Nanobody substitutions against a DUF1027 domain-containing protein

The target is a DUF1027 domain-containing protein from the Terrabacteria group.

Target sequence: MEQNNLVFEVDGTIYELVYNFKDAFQKETFEEKLVDVLKNKPYIVGDISHEKLRLTGFILTKDNNNPKNINNLEDYILEYCNFGAPFFVVKKRNS

Starting nanobody: EVKLVESGGGLVQPGGSLRLSCAASGFTFSPFIMGWYRQTPGKQRDLVADIFSNGYTQYGDSVKGRFTISRDNTKNTVYLQMNSLKPEDTAVYYCAAFSTRGVDKLYWGQGTQVTVSS

In silico complex, binder last:
Amino acid sequence: MEQNNLVFEVDGTIYELVYNFKDAFQKETFEEKLVDVLKNKPYIVGDISHEKLRLTGFILTKDNNNPKNINNLEDYILEYCNFGAPFFVVKKRNS
Amino acid sequence: EVKLVESGGGLVQPGGSLRLSCAASGFTFSPFIMGWYRQTPGKQRDLVADIFSNGYTQYGDSVKGRFTISRDNTKNTVYLQMNSLKPEDTAVYYCAAFSTRGVDKLYWGQGTQVTVSS
């Protein structure tokens, strides 16, 4: 069985749920936290701490020293999220 | 081309052990997360275990203490040691890999059957 990522729309923008650890993603809470500056980011990472969702925008760049480069997501999760916290990764699709 | 190949499945009696392996190829860098999921007919895939590139592990509640995930980054291979197997562990086990370096999606293997039956 092929497992396809969830694809969804918020305000005319198409997103793809690329990774969903511990079922962290709920579309309703994502929409509530999705502020305009995040809508410009090609990647949005959500993590849950104390039942509260935090969204953080990421980009793909050749500058591996940029902490918001999606290539550095591993460091972000391990350093800035609570141990074992649910998290998800969404990618903005080309519209 | 990314490819995940599982092996080690089979038929085992309750209380027995199996070791699953998954070899990953086509990644330029070691995947951020490798793991195992399982699925029974008519149900969604359930997390069994994940292991991060730095060795951090997480387990599904039903397998804690019985299963051990490990990883060899030099071979891009992930292993699942399954001990004290129960009939409820019967499922197709899928290898999965998530990478953020040049490849930014969750990849799946084709699955290997594990059957626990007396």

Every structure and every effect on binding described here is computed rather than measured.

1. In the starting binder, our first baseline, Asp50 hydrogen-bonds to target Tyr19, and Leu106 rests against that same residue. Binder Tyr56 lies on target Phe83 and hydrogen-bonds to the backbone of Gly84. Would D50P/Y56F/L106Q disrupt binding? Result: Yes, predicted binding is weaker, and the baseline stays. The mutant has no reliable placement on the target. Removing two hydrogen-bonding groups, adding a rigid proline or making a hydrophobic contact polar could each be responsible.

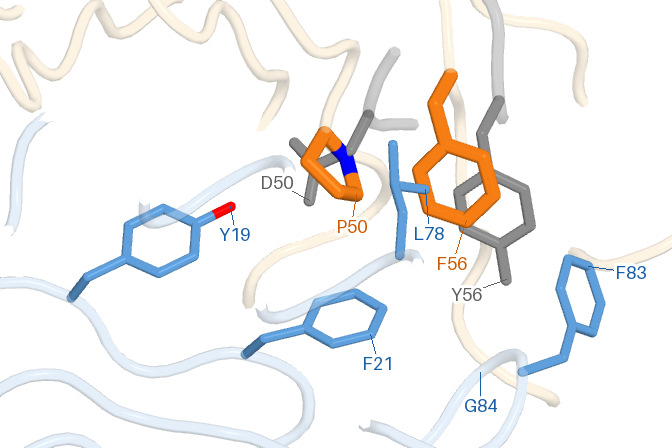
Y56F and D50P near target Tyr19, Phe83 and Gly84, with old side chains gray, new ones orange and target residues blue. The close-ups each come from a single predicted structure, whose polar contacts are dashed; a bond that most other predictions lack is treated as absent in the text.

2. Binder Phe32, in CDR1, leans on Glu74 and Ile77 of a target helix. Does the F32S mutant hold on more tightly? Result: Seemingly not; its predicted grip loosens. Its contacts are uncertain, but serine is probably too small and polar to cover the helix as the ring does.

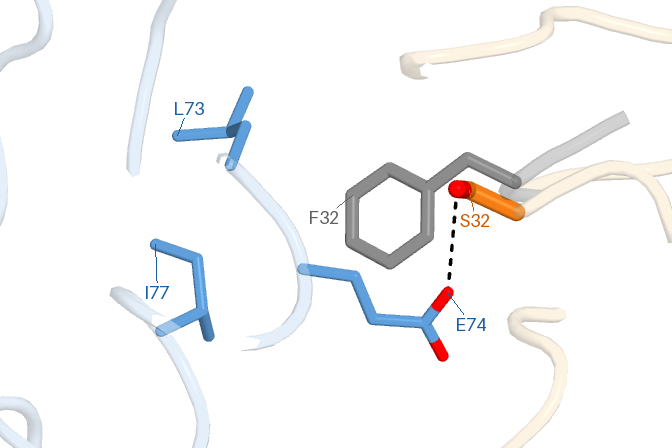
F32S beside target Leu73, Glu74 and Ile77.

3. Binder Thr100, in CDR3, sits against target Ile70 and Leu73. True or false: T100I would cost the binder some binding. Result: True, computed binding falls. A hydrophobic side chain looks a natural match for these neighbours, and with no trustworthy structure for the mutant, the contacts leave the loss unexplained.

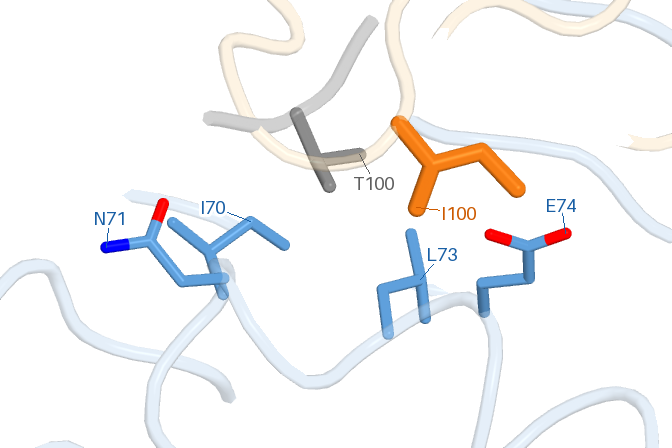
T100I beside target Ile70, Asn71 and Leu73.

4. Binder Ile33 touches target Tyr19, binder Tyr56 meets target Phe83 and Gly84, and binder Gly102 grazes target Asn71. Would I33V/Y56R/G102A disrupt binding? Result: Yes, binding is predicted to suffer. No clear bound arrangement emerges. Trading an aromatic ring for a flexible, charged arginine may spoil packing, but either of the other substitutions could also contribute.

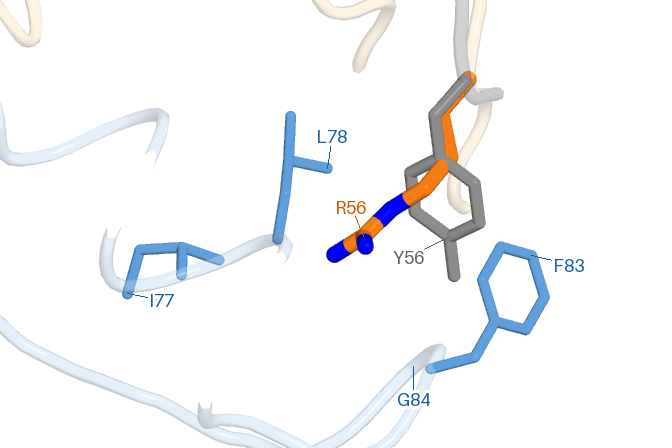
Y56R near target Leu78, Phe83 and Gly84.

5. Return to binder Phe32, on target Glu74 and Ile77. Does the F32L mutant grip more tightly? Result: Seemingly not; its modelled grip stays similar, and the baseline keeps phenylalanine. Leu32 settles against target Leu73 instead, while binder Phe98 and Arg101 lose touch with target Val89 and Asn71, respectively. Unlike serine, leucine apparently offers enough hydrophobic bulk for this helix.

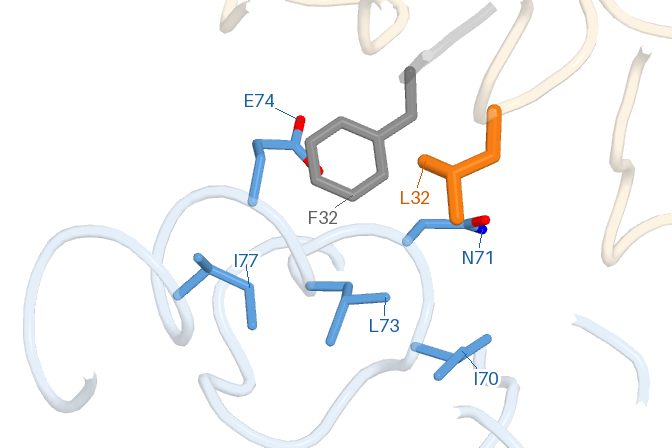
F32L beside target Leu73, Glu74 and Ile77.

6. Binder Gln58, in CDR2, lies against target Phe21. True or false: Q58M would sacrifice some binding. Result: False; predicted binding is retained, though without a gain the substitution is not kept. Met58 reaches target Lys22 as well as Phe21, while binder Arg101 leaves target Asn71. The glutamine amide thus seems dispensable here.

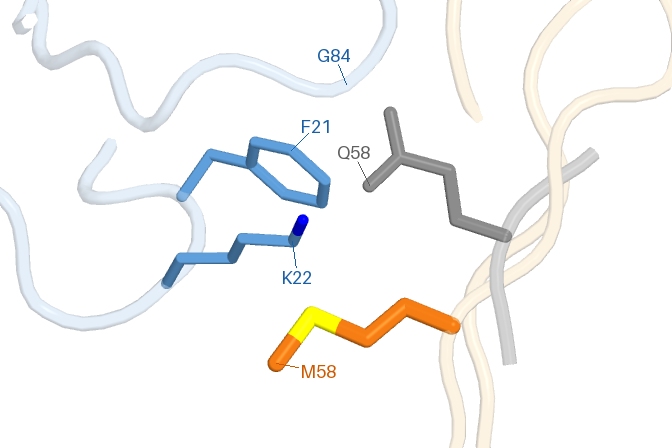
Q58M beside target Phe21 and Lys22.

7. Binder Phe32 covers target Glu74 and Ile77, binder Asn54 brushes target Glu74 and Leu78, and binder Arg101 meets target Asn71. Would F32L/N54D/R101E disrupt binding? Result: Yes, computed binding declines. The mutant's position is unresolved. Since F32L alone is tolerated, suspicion falls on the new acids or on the combination; Asp54, for instance, might repel target Glu74.

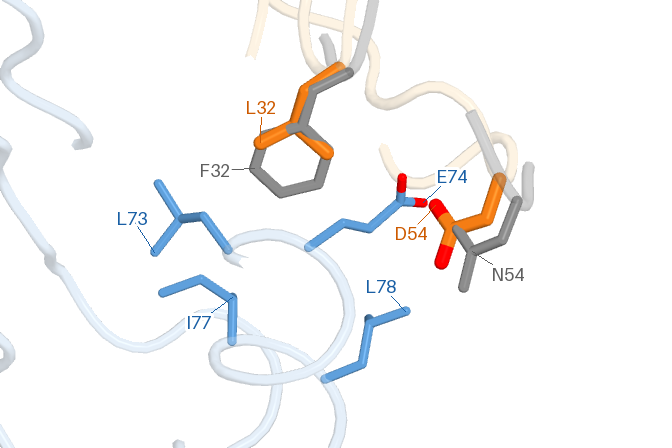
F32L and N54D near target Glu74, Ile77 and Leu78.

8. Binder Ile33, in CDR1, presses on Tyr19 in a target strand. Does the I33T mutant hold on more firmly? Result: Seemingly not; its predicted hold weakens. The new contacts cannot be read reliably. Threonine keeps the branched shape but is smaller and more polar, which probably suits the aromatic ring less well.

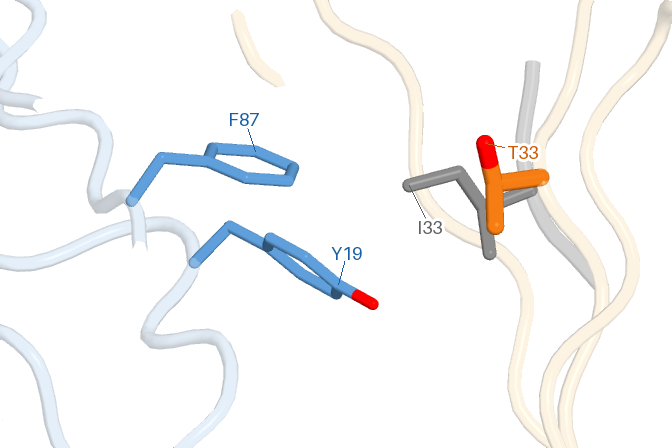
I33T laid onto the baseline's pose, with target Tyr19 and Phe87.

9. Consider binder Thr100 again, against target Ile70 and Leu73. True or false: T100V would give up some binding. Result: True, the prediction shows a loss. There is no dependable structure to inspect. Valine is nearly threonine's size, so bulk is an unlikely cause; the hydroxyl may help this version of the loop, although the contacts do not show how.

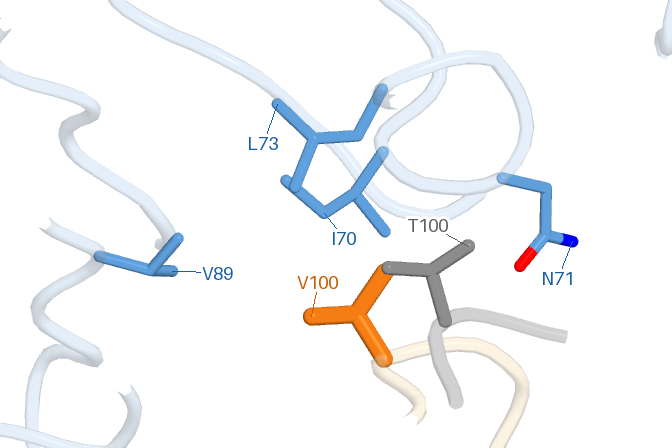
T100V near target Ile70, Leu73 and Val89.

10. Binder Ile33 and Gln58 touch target Tyr19 and Phe21, respectively, while binder Phe98 nestles among target Val18, Tyr19, Leu73 and Val89. Would I33W/Q58Y/F98E disrupt binding? Result: Yes, modelled binding drops. The mutant finds no convincing fit. A charge in that hydrophobic patch is a plausible cause, as is crowding by tryptophan, but their effects cannot be separated.

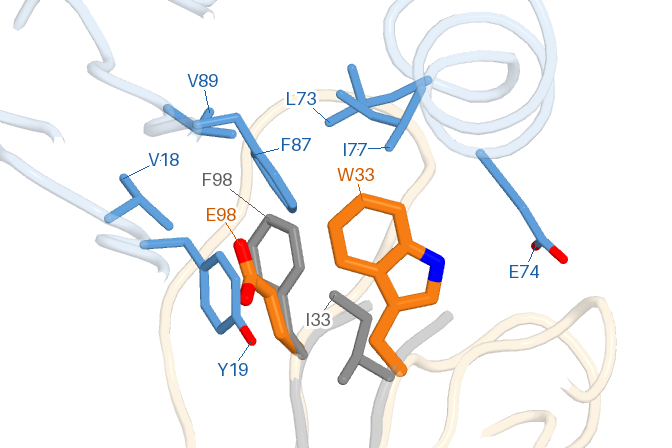
F98E and I33W laid onto the baseline's pose, with target Val18, Tyr19, Leu73 and Val89.

11. Binder Asp104, in CDR3, makes a hydrogen bond to target Tyr43 and a salt bridge with target Lys91. Does the D104S mutant hold on more tightly? Result: Seemingly yes; predicted binding improves, and this becomes the baseline. Ser104 rests against target Tyr43. Binder Ile33 gains target Phe87 and binder Gln58 gains target Lys22, while binder Phe98 loses target Val18. Perhaps aspartate's polar bonds do not repay the cost of stripping water from its charge.

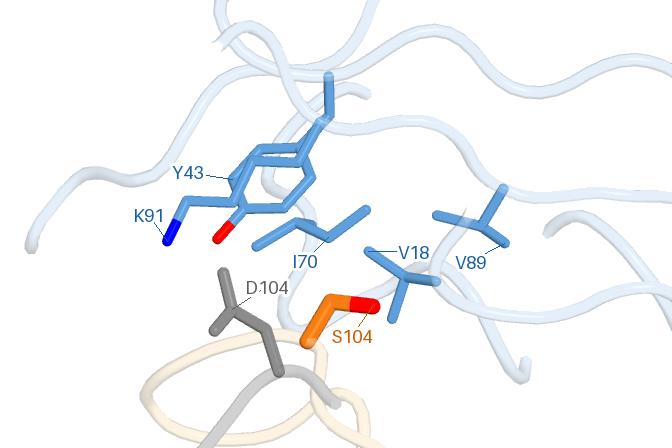
D104S near target Tyr43, Ile70 and Lys91.

12. Binder Ser104 now sits on target Tyr43. True or false: S104W would cost some binding. Result: True, binding is expected to weaken, so serine stays. Where the mutant sits is unclear, but tryptophan's large, rigid rings may not fit the space beside the tyrosine.

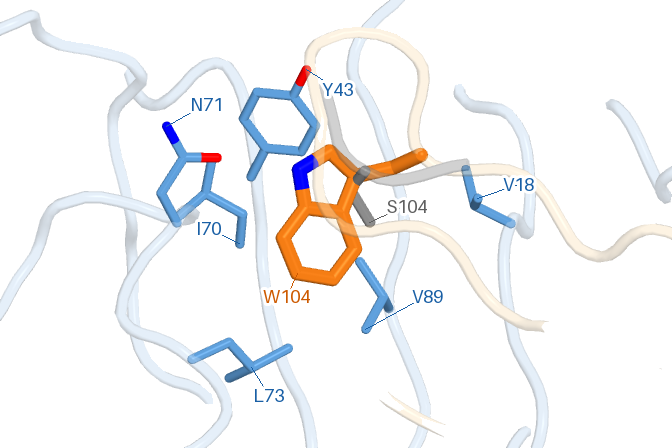
S104W near target Tyr43, Ile70 and Val89.

13. In this baseline, binder Asp50 only skims target Tyr19 and Phe21, binder Phe98 contacts target Tyr19 and Val89, and binder Thr100 meets target Leu73. Would D50I/F98I/T100Y disrupt binding? Result: Yes, predicted binding falls sharply. No new contacts can be assigned with confidence. Losing the ring at 98 and adding one at 100 may distort CDR3 packing, and the substitution at 50 may share the blame.

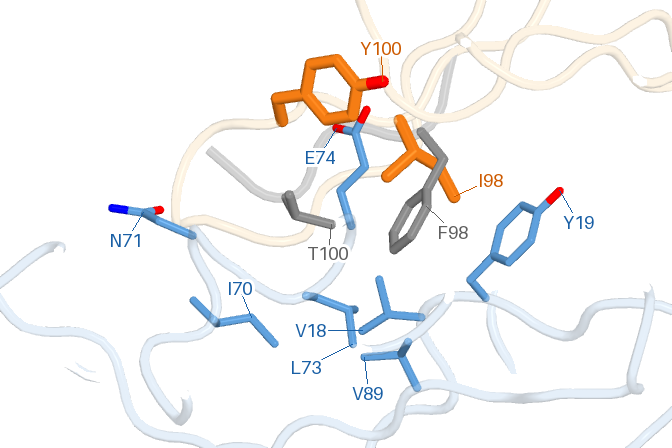
T100Y and F98I laid onto the baseline's pose, with target Tyr19, Leu73 and Val89.

14. Binder Ile33 now spans target Tyr19 and Phe87. Does the I33V mutant grip more tightly? Result: Seemingly not; its computed grip loosens greatly. The bound geometry is uncertain. Valine is just one carbon smaller and still hydrophobic, so this loss, together with threonine's, suggests that reaching the target's rings takes isoleucine's full length.

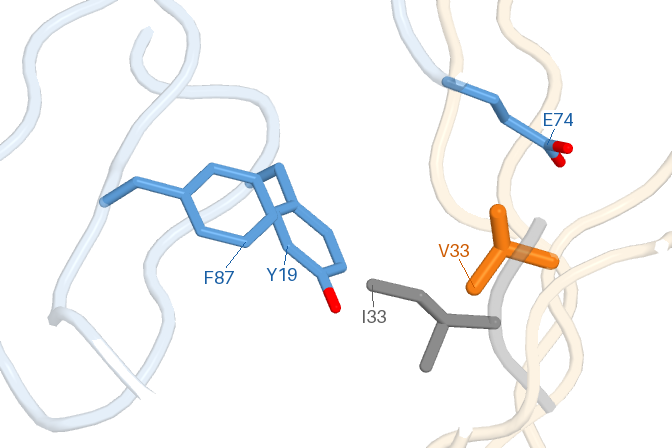
I33V beside target Tyr19 and Phe87.

15. Take binder Ser104 once more, against target Tyr43. True or false: S104K would forfeit some binding. Result: True, and the predicted loss is large. The mutant cannot be placed securely. Lysine may put a long, charged side chain in largely hydrophobic surroundings, and target Lys91 could repel it.

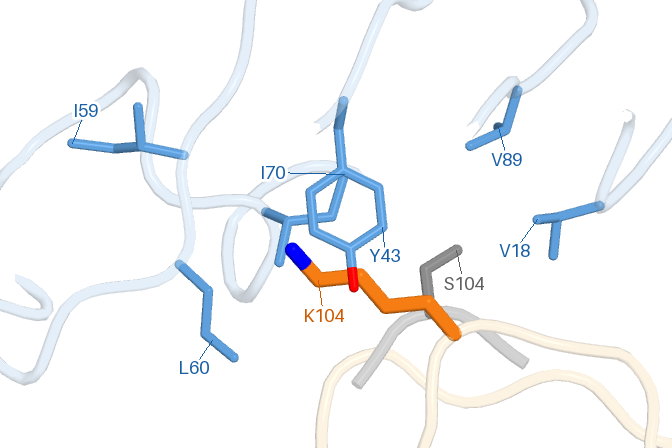
S104K laid onto the baseline's pose, with target Tyr43, Ile70 and Val89.

16. Binder Gln58 currently touches target Phe21 and Lys22. Would Q58N disrupt binding? Result: No, it enhances predicted binding and joins D104S in the baseline. Asn58 keeps only target Phe21, while binder Ser104 gains target Ile70. The shorter side chain may let the nanobody seat itself better, with the benefit appearing over in CDR3.

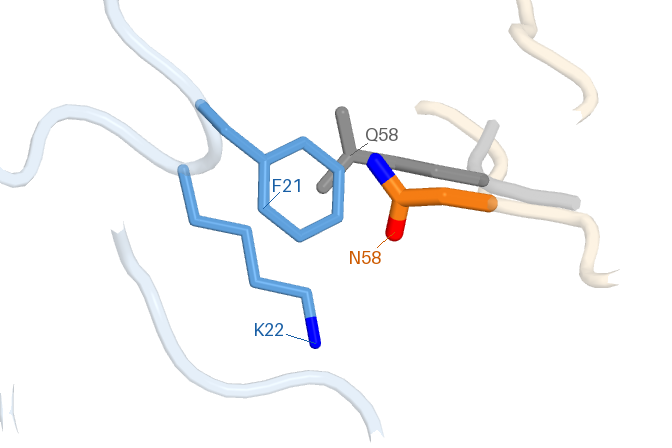
Q58N beside target Phe21 and Lys22.

17. Binder Thr100 meets target Leu73, binder Val103 hardly reaches target Tyr43 and Lys91, and binder Ser104 lies against target Tyr43 and Ile70. Does the T100V/V103P/S104V mutant hold on more tightly? Result: Seemingly yes; modelled binding strengthens, and all three enter the baseline. Val100 and Val104 keep their predecessors' partners, Pro103 makes no lasting target contact, and binder Gly102 loses a backbone hydrogen bond to target Asn71. Val104 may suit its hydrophobic neighbours, and proline may stiffen the loop, but neither can be credited separately. T100V alone is unfavorable in the starting design, so its effect may depend on context or be outweighed here.

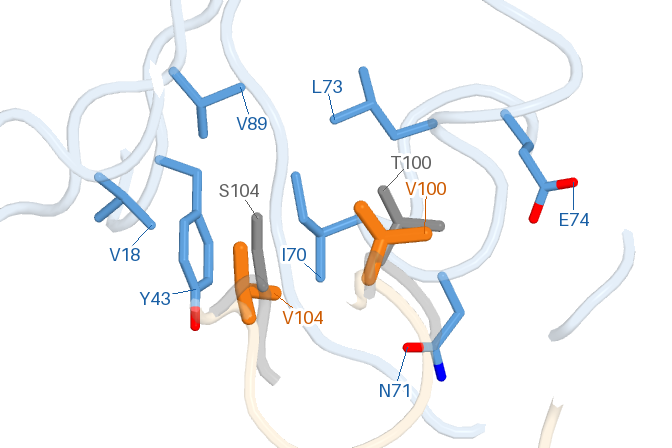
S104V and T100V near target Tyr43, Ile70 and Leu73.

18. Binder Asn58 rests on target Phe21. True or false: N58F would cost the binder some binding. Result: False; computed binding is about the same, and the baseline keeps asparagine. Phe58 touches both target Phe21 and Lys22. As with methionine, the extra contact brings no evident benefit, perhaps because this site accommodates hydrophobic bulk without burying much of it.

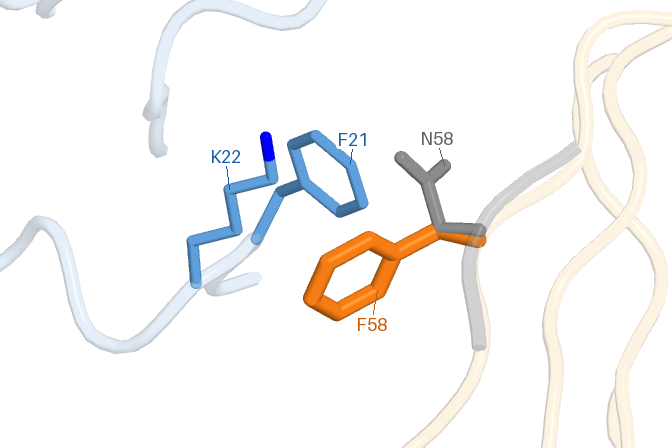
N58F beside target Phe21 and Lys22.

The best design overall is mutant 17, which differs from the start by Q58N/T100V/V103P/D104V. Its predicted binding is far better than the start's, though its interface is modelled with only moderate confidence.

Final sequence: EVKLVESGGGLVQPGGSLRLSCAASGFTFSPFIMGWYRQTPGKQRDLVADIFSNGYTNYGDSVKGRFTISRDNTKNTVYLQMNSLKPEDTAVYYCAAFSVRGPVKLYWGQGTQVTVSS

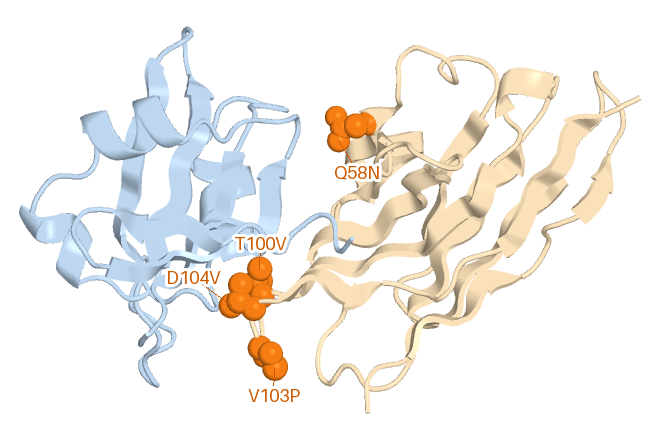
The whole final complex, with the target pale blue, the binder pale orange and side chains that differ from the start as orange spheres.

What, then, does this target want from a binder? The predictions favor hydrophobic and aromatic cover for its strands: binder Ile33, Phe98 and Leu106 gather around target Tyr19, and binder Phe52 lies on target Phe21 and Phe87. Along the target helix, they favor a sizeable hydrophobic residue at binder position 32, accompanied by a hydrogen bond from binder Ser53 to target Glu74. Binder Tyr56 covers the target loop at Phe83 and Gly84. Of these binder positions, only 32 and 33 are tested singly.

At binder position 104, the predictions favor a small, uncharged side chain against target Tyr43 and Ile70, either serine or, together with Val100 and Pro103, valine. Position 58 is tolerant, with asparagine ahead of glutamine and about level with phenylalanine. The predictions argue against shortening Ile33, putting serine at 32, placing charge or great bulk at 104, and making Thr100 hydrophobic on its own.